The target is a MerR family transcriptional regulator from Bacillota.

Target sequence, possibly a single domain of the protein: MYTIKKVAEMTGISGHTLRFYDKEGLFPYVARDQNNVRVFSDEDLEWVRTVKCLRDTGMPLAEAKEYVQLCLQGDATIPRRYEMLRKQLQKAEQHLVEIQDRMNTLKMKTEYYKGVLEGKRQDLWNPVHFTRADRKPQRKEKDPSSMPA

Starting minibinder sequence: MDPEEAIEIGEFIYGEFLEERISFEEFEEDIKELIKENDDEELKKLFEKLLKIGEEEYEKRKKQ

Predicted structure:
Amino acid sequence: MYTIKKVAEMTGISGHTLRFYDKEGLFPYVARDQNNVRVFSDEDLEWVRTVKCLRDTGMPLAEAKEYVQLCLQGDATIPRRYEMLRKQLQKAEQHLVEIQDRMNTLKMKTEYYKGVLEGKRQDLWNPVHFTRADRKPQRKEKDPSSMPA
Amino acid sequence: MDPEEAIEIGEFIYGEFLEERISFEEFEEDIKELIKENDDEELKKLFEKLLKIGEEEYEKRKKQ
């Protein structure tokens, strides 16, 4: 059995967020002891990890609450719960691809500027070196930097 | 964290303070932690106002 402080340590979720999630119905079996202090079982801890996974992968709070309610309805909701988890997995996979692409760009630029610092090359692709007479800034849009590092 | 969720959590923390389920010191710590969890200047301003509101309530209760 675990206190909310111990659960926060073990999961990395702050105590105030755990209390909020409990109030919102995300932890339907968490009990209170004789001093009205929350007590988490081993099963409750595993459920907290599930909720954290759903929330950390971007599932909106309302959908997480729906998922919990479907769990409470029993086995008849398994197909719907599976579909919710499958879609969440797909979103997490897409985020992973996007992060990998960003990392690859940063690695290329970091290596390029390492060479600049070492005197092996000059900074040829900085827009500050381009002639300003032939360009006007676009104030509503970010300047897209699509150049390879 | 979603900015609307952060606001909901902040309102929840203040409610716990008003209901005396947490102390003023715990309220302050929780709101400051919430600020750190969110790198958002508008949320920081909102939560700093909430800290002031909570401090005013705390001082009011001490006089009564």

Every structure and every verdict on binding here comes from computation, not from experiment.

The first variant makes the binder swaps I9→V and L34→Y, and it is a far poorer predicted binder than the starting design. In that design, I9 on the first helix rests against target F20, while L34 on the second helix only grazes target H16. The variant has no reliable modelled pose. Valine may be too short to cover F20, or tyrosine too bulky beside H16, but the two effects cannot be separated.

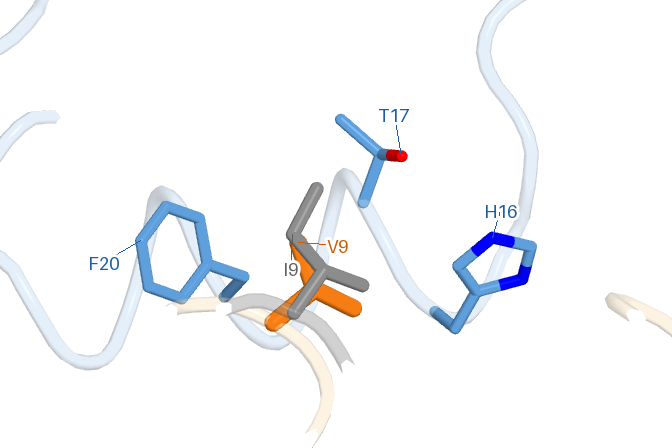
I9→V is shown near target H16, T17 and F20, with the old side chain in gray, the new one in orange and target residues in blue. In every panel, a dashed line is a polar contact in that particular model; the text goes by what most predictions agree on, which may be fewer bonds.

Pairing E5→V with F12→E on the starting design is computed to be strongly unfavorable. Binder E5 originally makes a salt bridge to target R55 and a hydrogen bond to target Y21, and binder F12 lies against target R19, F20 and K23. No dependable complex emerges after the swaps. Valine cannot make either polar interaction, and glutamate, despite the positive charges nearby, is probably a poor substitute for a broad nonpolar ring.

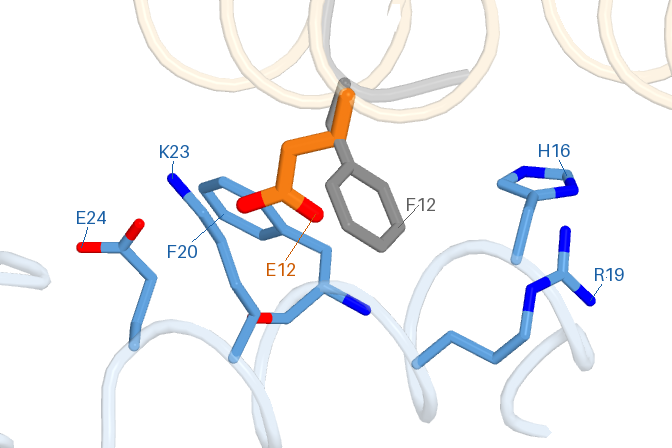
F12→E is laid onto the earlier pose, beside target R19, F20 and K23.

With F12→Y and E16→Y, the starting design becomes a much poorer predicted binder. Binder E16 normally lies along target R19 and pairs with its charge, a pairing that neutral tyrosine cannot keep. At binder position 12, the ring remains but brings a hydroxyl to the patch around target F20. Either change could be costly, and the pose is too uncertain to tell which.

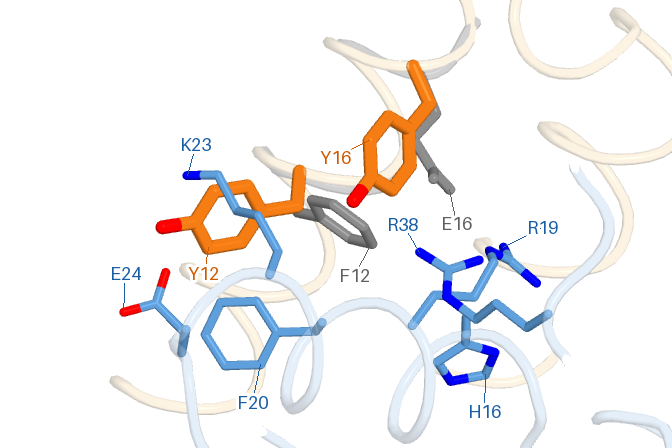
F12→Y and E16→Y are overlaid on the earlier pose, near target R19, F20 and K23.

The combination of E5→A and E16→L is computed to be highly unfavorable relative to the start. It removes the binder carboxylates that pair with target R55 and R19, and the variant cannot be placed with confidence. Alanine and leucine both suit a helix, so lost charge pairing is a likelier explanation than a disrupted fold.

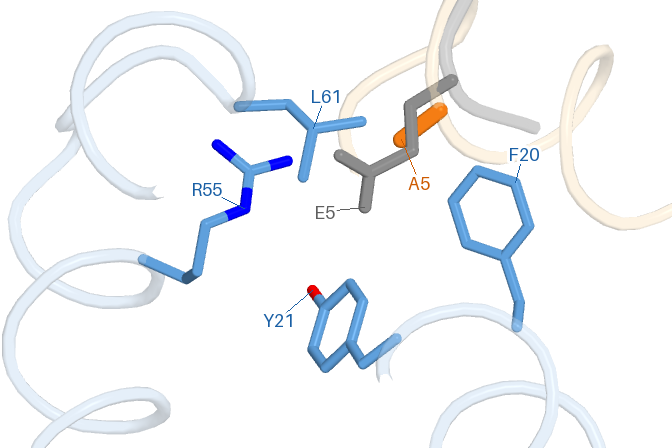
E5→A is set on the earlier pose, among target Y21, R55 and L61.

Swapping E8→S and E37→A gives a far poorer predicted binder, so the starting design stays. Binder E8 had leaned on target F20, and binder E37 had hydrogen bonded to target S14 and H16. Serine offers less surface and alanine has no side-chain hydrogen bonds to give, which may explain the result, although there is no trustworthy new pose to inspect.

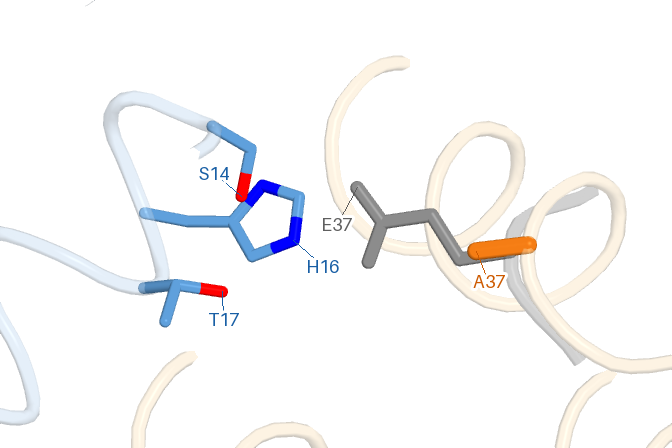
E37→A appears with target S14, H16 and T17.

A variant carrying E8→R, I9→L and R21→E is a better predicted binder than the start. Binder position 8 trades its contact with target F20 for a salt bridge to target E24, though it also comes near the like charge of target K65. Binder L9 meets both target H16 and F20, where isoleucine met only F20. Binder position 21, in a loop, has no lasting target contact in either form.

Elsewhere, binder E5 gains contact with target L61 and loses its hydrogen bond to target Y21, while binder E37 loses its bonds to target S14 and H16. The new charge pair and broader packing plausibly outweigh these losses, though no swap is tested alone. All three carry forward in the best design so far.

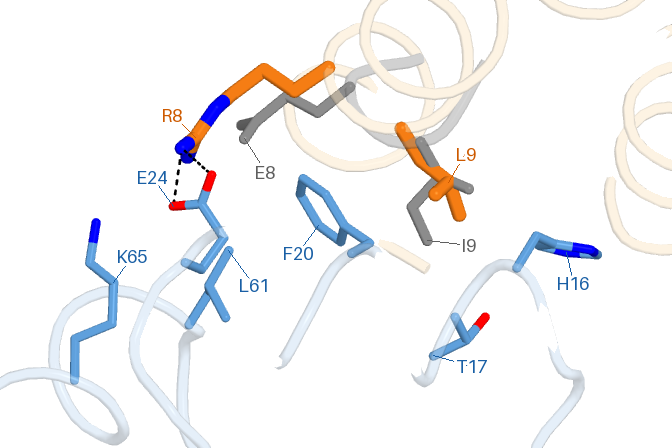
I9→L and E8→R are drawn with target H16, F20, E24 and K65.

On this new background, F12→Y with E16→D is computed to be strongly unfavorable. Binder Y12 keeps contact with target F20 and K23 and adds a hydrogen bond to target E24, but leaves target R19. Binder D16 forms salt bridges to target R19 and K23, yet no longer lies along R19, and binder E21 picks up a salt bridge to target R32. The added polar contacts do not rescue the variant, perhaps because close packing around R19 matters more.

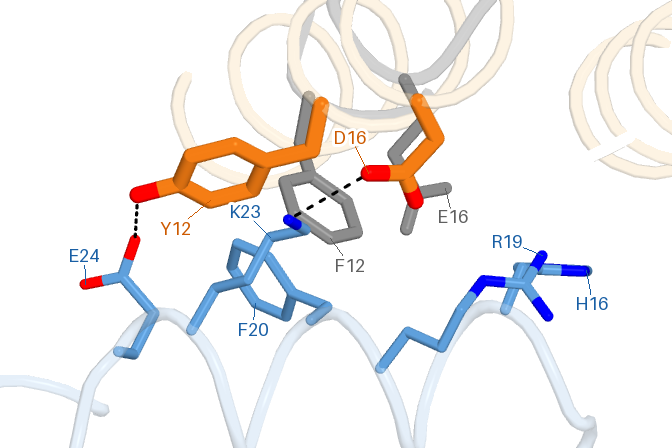
F12→Y and E16→D face target R19, F20, K23 and E24.

Combining R8→D, F12→Y and E37→D yields a much poorer predicted binder than the best design so far. Aspartate at binder position 8 replaces the positive partner of target E24 with a charge likely to repel it. Tyrosine again alters the ring beside target F20, while binder E37 had only marginal contact with target S14 and H16 to lose. Without a reliable pose, the blame cannot be divided.

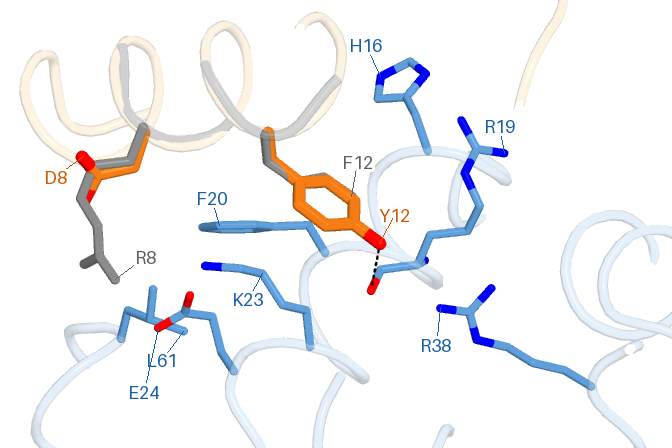
F12→Y and R8→D are shown near target R19, F20, K23 and E24.

The swaps I13→V and K45→A are together computed to be favorable. Binder I13 had pressed against target H16, whereas the smaller valine only brushes target H16 and R19, and binder L34 now settles against H16. Position 45, on the binder's third helix, has no steady contact before or after. Trimming position 13 may let the histidine fit better between the first two helices, though alanine could also help by supporting the third. Both swaps join the best design so far.

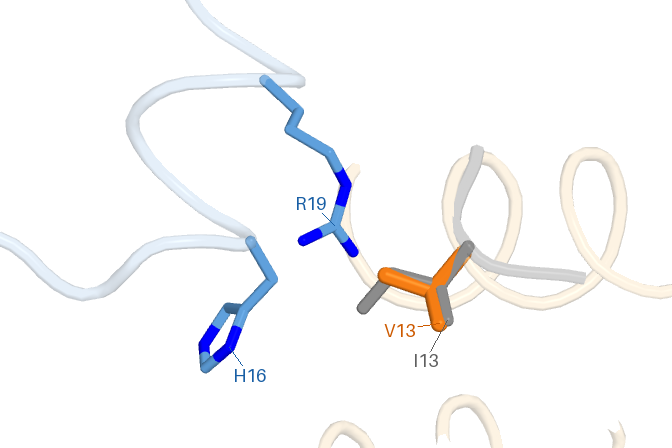
I13→V sits beside target H16 and R19.

Adding L9→F and D30→E makes a far poorer predicted binder. Binder F9 touches the same target residues as leucine did, H16 and F20. Binder E30 keeps contact with target H16 and hydrogen bonds to it, but lacks the salt bridge that D30 made to target R19. Binder E33 and L34 also lose their packing against H16. The larger side chains may disturb the fit around the histidine, on top of the cost of the missing charge pair.

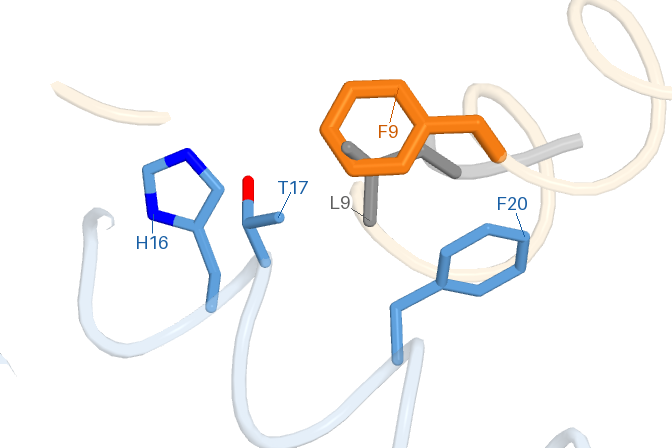
L9→F is seen against target H16, T17 and F20.

Taken together, E5→D, F12→Y and E33→M are computed to be very unfavorable. Each new residue keeps its predecessor's partners: binder D5 with target R55 and L61, binder Y12 with target R19, F20 and K23, and binder M33 with target H16. Binder L9 even gains contact with target T17. The contacts do not explain this result, although tyrosine at position 12 is a feature shared with several earlier setbacks.

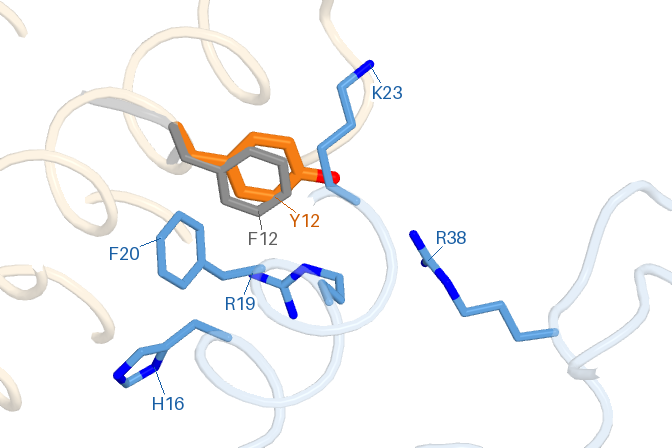
F12→Y is pictured with target R19, F20 and K23.

Introducing A6→L and I7→T on the first helix produces a better predicted binder. Neither position holds a steady contact with the target, before or after. Nearby, however, binder M1 now rests on target Y21 and binder E5 gains a hydrogen bond to the backbone of target L61, while binder L34 gives up its packing against target H16. The benefit seems indirect, perhaps a small change in how the start of the helix is seated. Both swaps are kept in the best design so far.

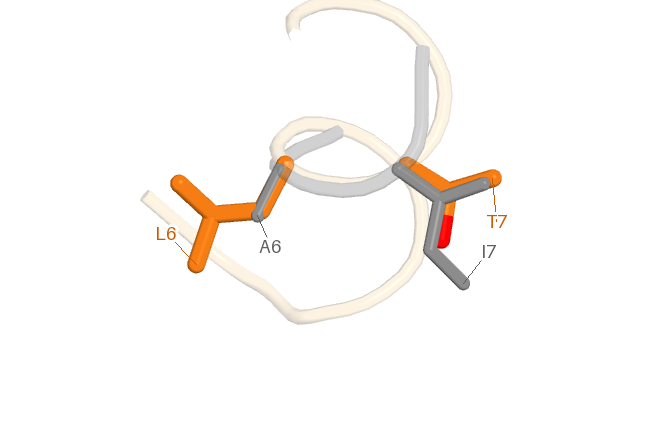
A6→L and I7→T are shown with no target residue close enough to draw.

The pair K52→A and K62→A is computed to be roughly neutral and is not carried forward. Both positions lie on the binder's third helix, and neither engages the target as lysine or as alanine. These charges appear to contribute little to the modelled interface.

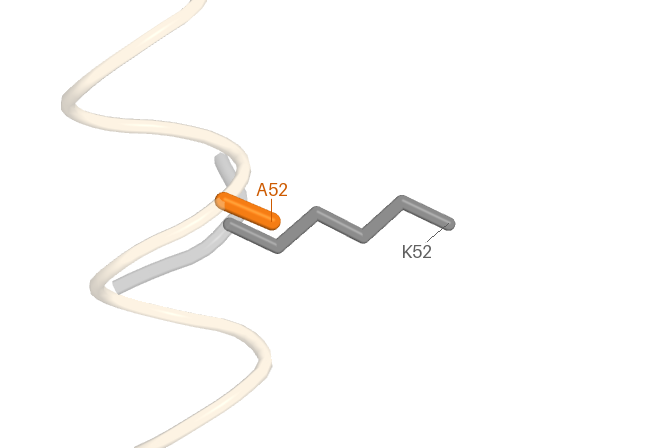
K52→A is shown without target residues, as none lies nearby.

A variant with E26→T and D30→S is a much poorer predicted binder than the best design so far. Binder E26 only skims target R19, but binder D30 forms a salt bridge to it while also touching and hydrogen bonding to target H16. The variant finds no convincing pose. Serine is short and uncharged, so losing the link between those two target residues is a plausible cause, though the swaps are not separated.

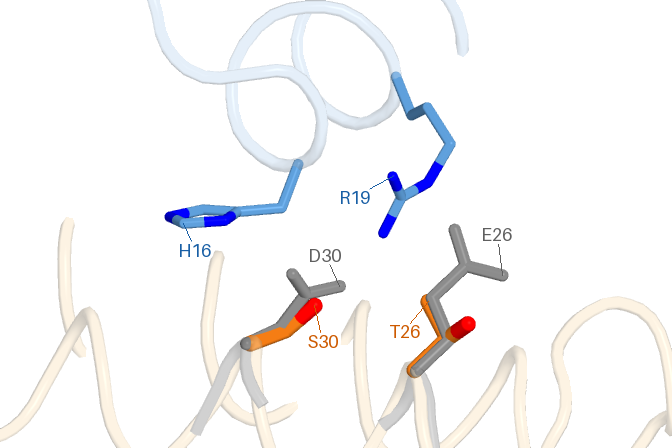
D30→S and E26→T are placed on the earlier pose, next to target H16 and R19.

Making E20→G in a binder loop along with E26→T and D30→S is computed to be strongly unfavorable. Binder position 20 has no steady target contact either way. The binder shifts in this model, with its T26 against target L124 and its S30 hydrogen bonded to target W125, in place of the old contacts at target H16 and R19. This suggests that the acidic side of the second helix helps hold the original placement.

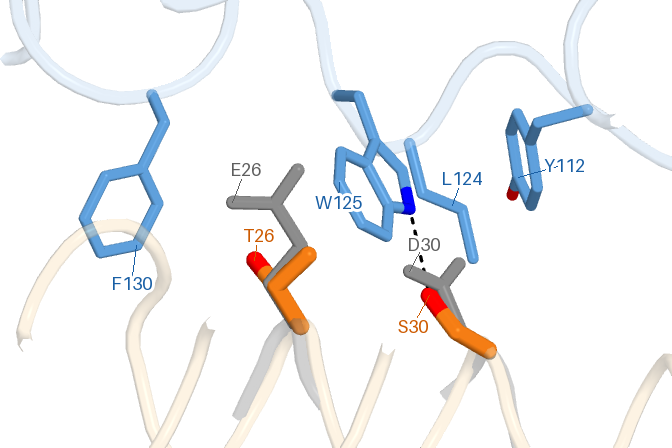
D30→S and E26→T are shown with the old binder laid onto the new pose, near target L124 and W125.

E5→G together with F12→W leaves a far poorer predicted binder. Glycine removes the side chain that pairs with target R55 and holds target L61 through both packing and a bond to its backbone, and it may also loosen the helix. Tryptophan remains aromatic but could be too large for the space among target R19, F20 and K23. These are inferences from the old contacts, since the new pose is uncertain.

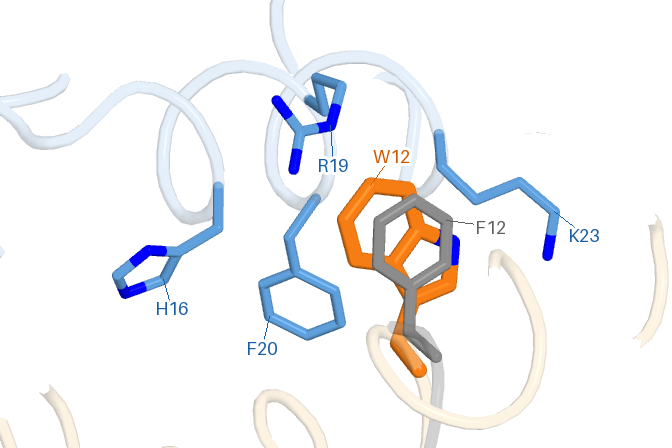
F12→W appears among target H16, R19, F20 and K23.

At the same positions, E5→W and F12→N are computed to be highly unfavorable. Binder W5 contacts target F20 instead of R55 and L61, and binder N12 retains only target F20 from the patch that phenylalanine covered. Binder M1 leaves target Y21, and binder D30 loses its hydrogen bond to target H16. New salt bridges from binder E16 and E21 to target K23, and closer contact between binder V13 and target H16, apparently cannot compensate.

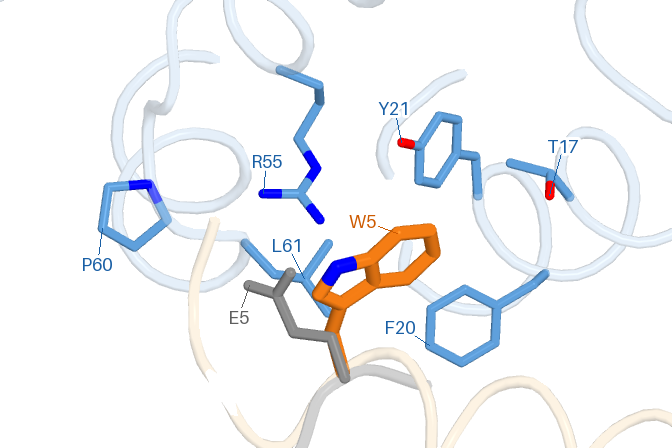
E5→W is drawn with target F20, Y21, R55 and L61.

With I31→M and E33→D on the second helix, predicted binding is about unchanged, and the best design so far stands. Binder position 31 makes no steady target contact with either residue. The shorter D33 only just reaches target H16, against which E33 had rested, so that particular contact is probably dispensable.

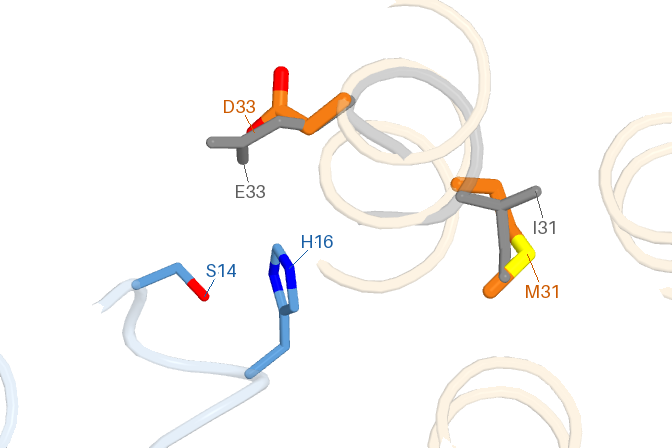
E33→D and I31→M are shown with target S14 and H16.

The variant combining M1→F, E5→G and I22→A is a far poorer predicted binder. Before the swaps, binder M1 rests on target Y21, binder E5 holds target R55 and L61, and binder I22 makes glancing contact with target R19 from a loop. No reliable pose remains afterward. Losing the glutamate fits the other results at position 5, but either loop swap could contribute.

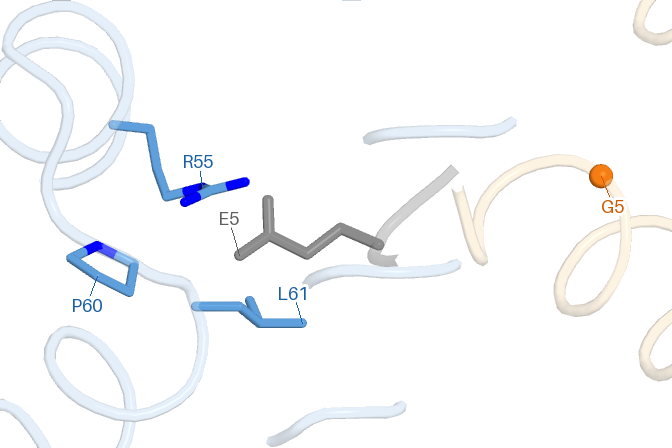
E5→G is superimposed on the earlier pose, by target R55, P60 and L61.

The best design overall carries A6→L, I7→T, E8→R, I9→L, I13→V, R21→E and K45→A. It is a far better predicted binder than the start, and its interface is modelled with confidence.

Final sequence: MDPEELTRLGEFVYGEFLEEEISFEEFEEDIKELIKENDDEELKALFEKLLKIGEEEYEKRKKQ

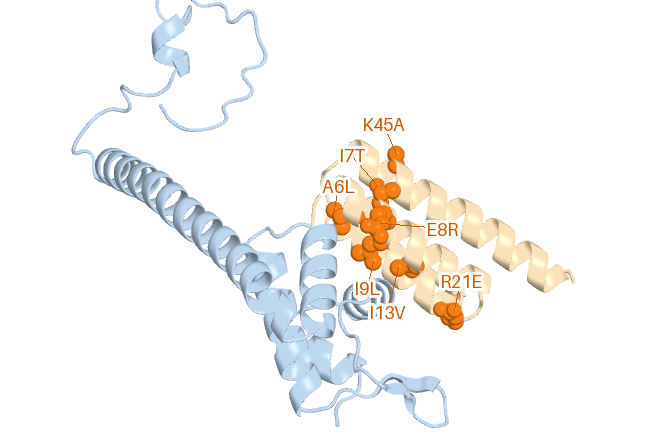
The whole final complex has the target in pale blue and the binder in pale orange, with side chains that differ from the start as orange spheres.

For this target, the predictions favor a compact nonpolar center on the binder's first helix: leucine at position 9 against target H16 and F20, and phenylalanine at position 12 across target R19, F20 and K23. Around it they favor well-placed charges. Binder E5 pairs with target R55 and bonds to the backbone of target L61, binder R8 pairs with target E24 while lying against F20, and binder E16 and D30 both engage target R19, with D30 also bonding to target H16. At the edges, binder M1 covers target Y21, and binder position 33 accepts either acidic residue. Valine at binder position 13, leucine at 6 and threonine at 7 accompany predicted gains despite little or no direct contact.

The predictions argue against replacing binder E5, F12, E16 or D30, even with close relatives such as tyrosine for phenylalanine or one acid for the other. Variants with valine or phenylalanine at position 9, or serine or aspartate at position 8, also fare badly. Because every swap comes with at least one other, these preferences are patterns across variants rather than isolated effects. They favor preserving the fit around target H16, R19 and F20 and the charge pair with target R55 over collecting extra polar contacts elsewhere.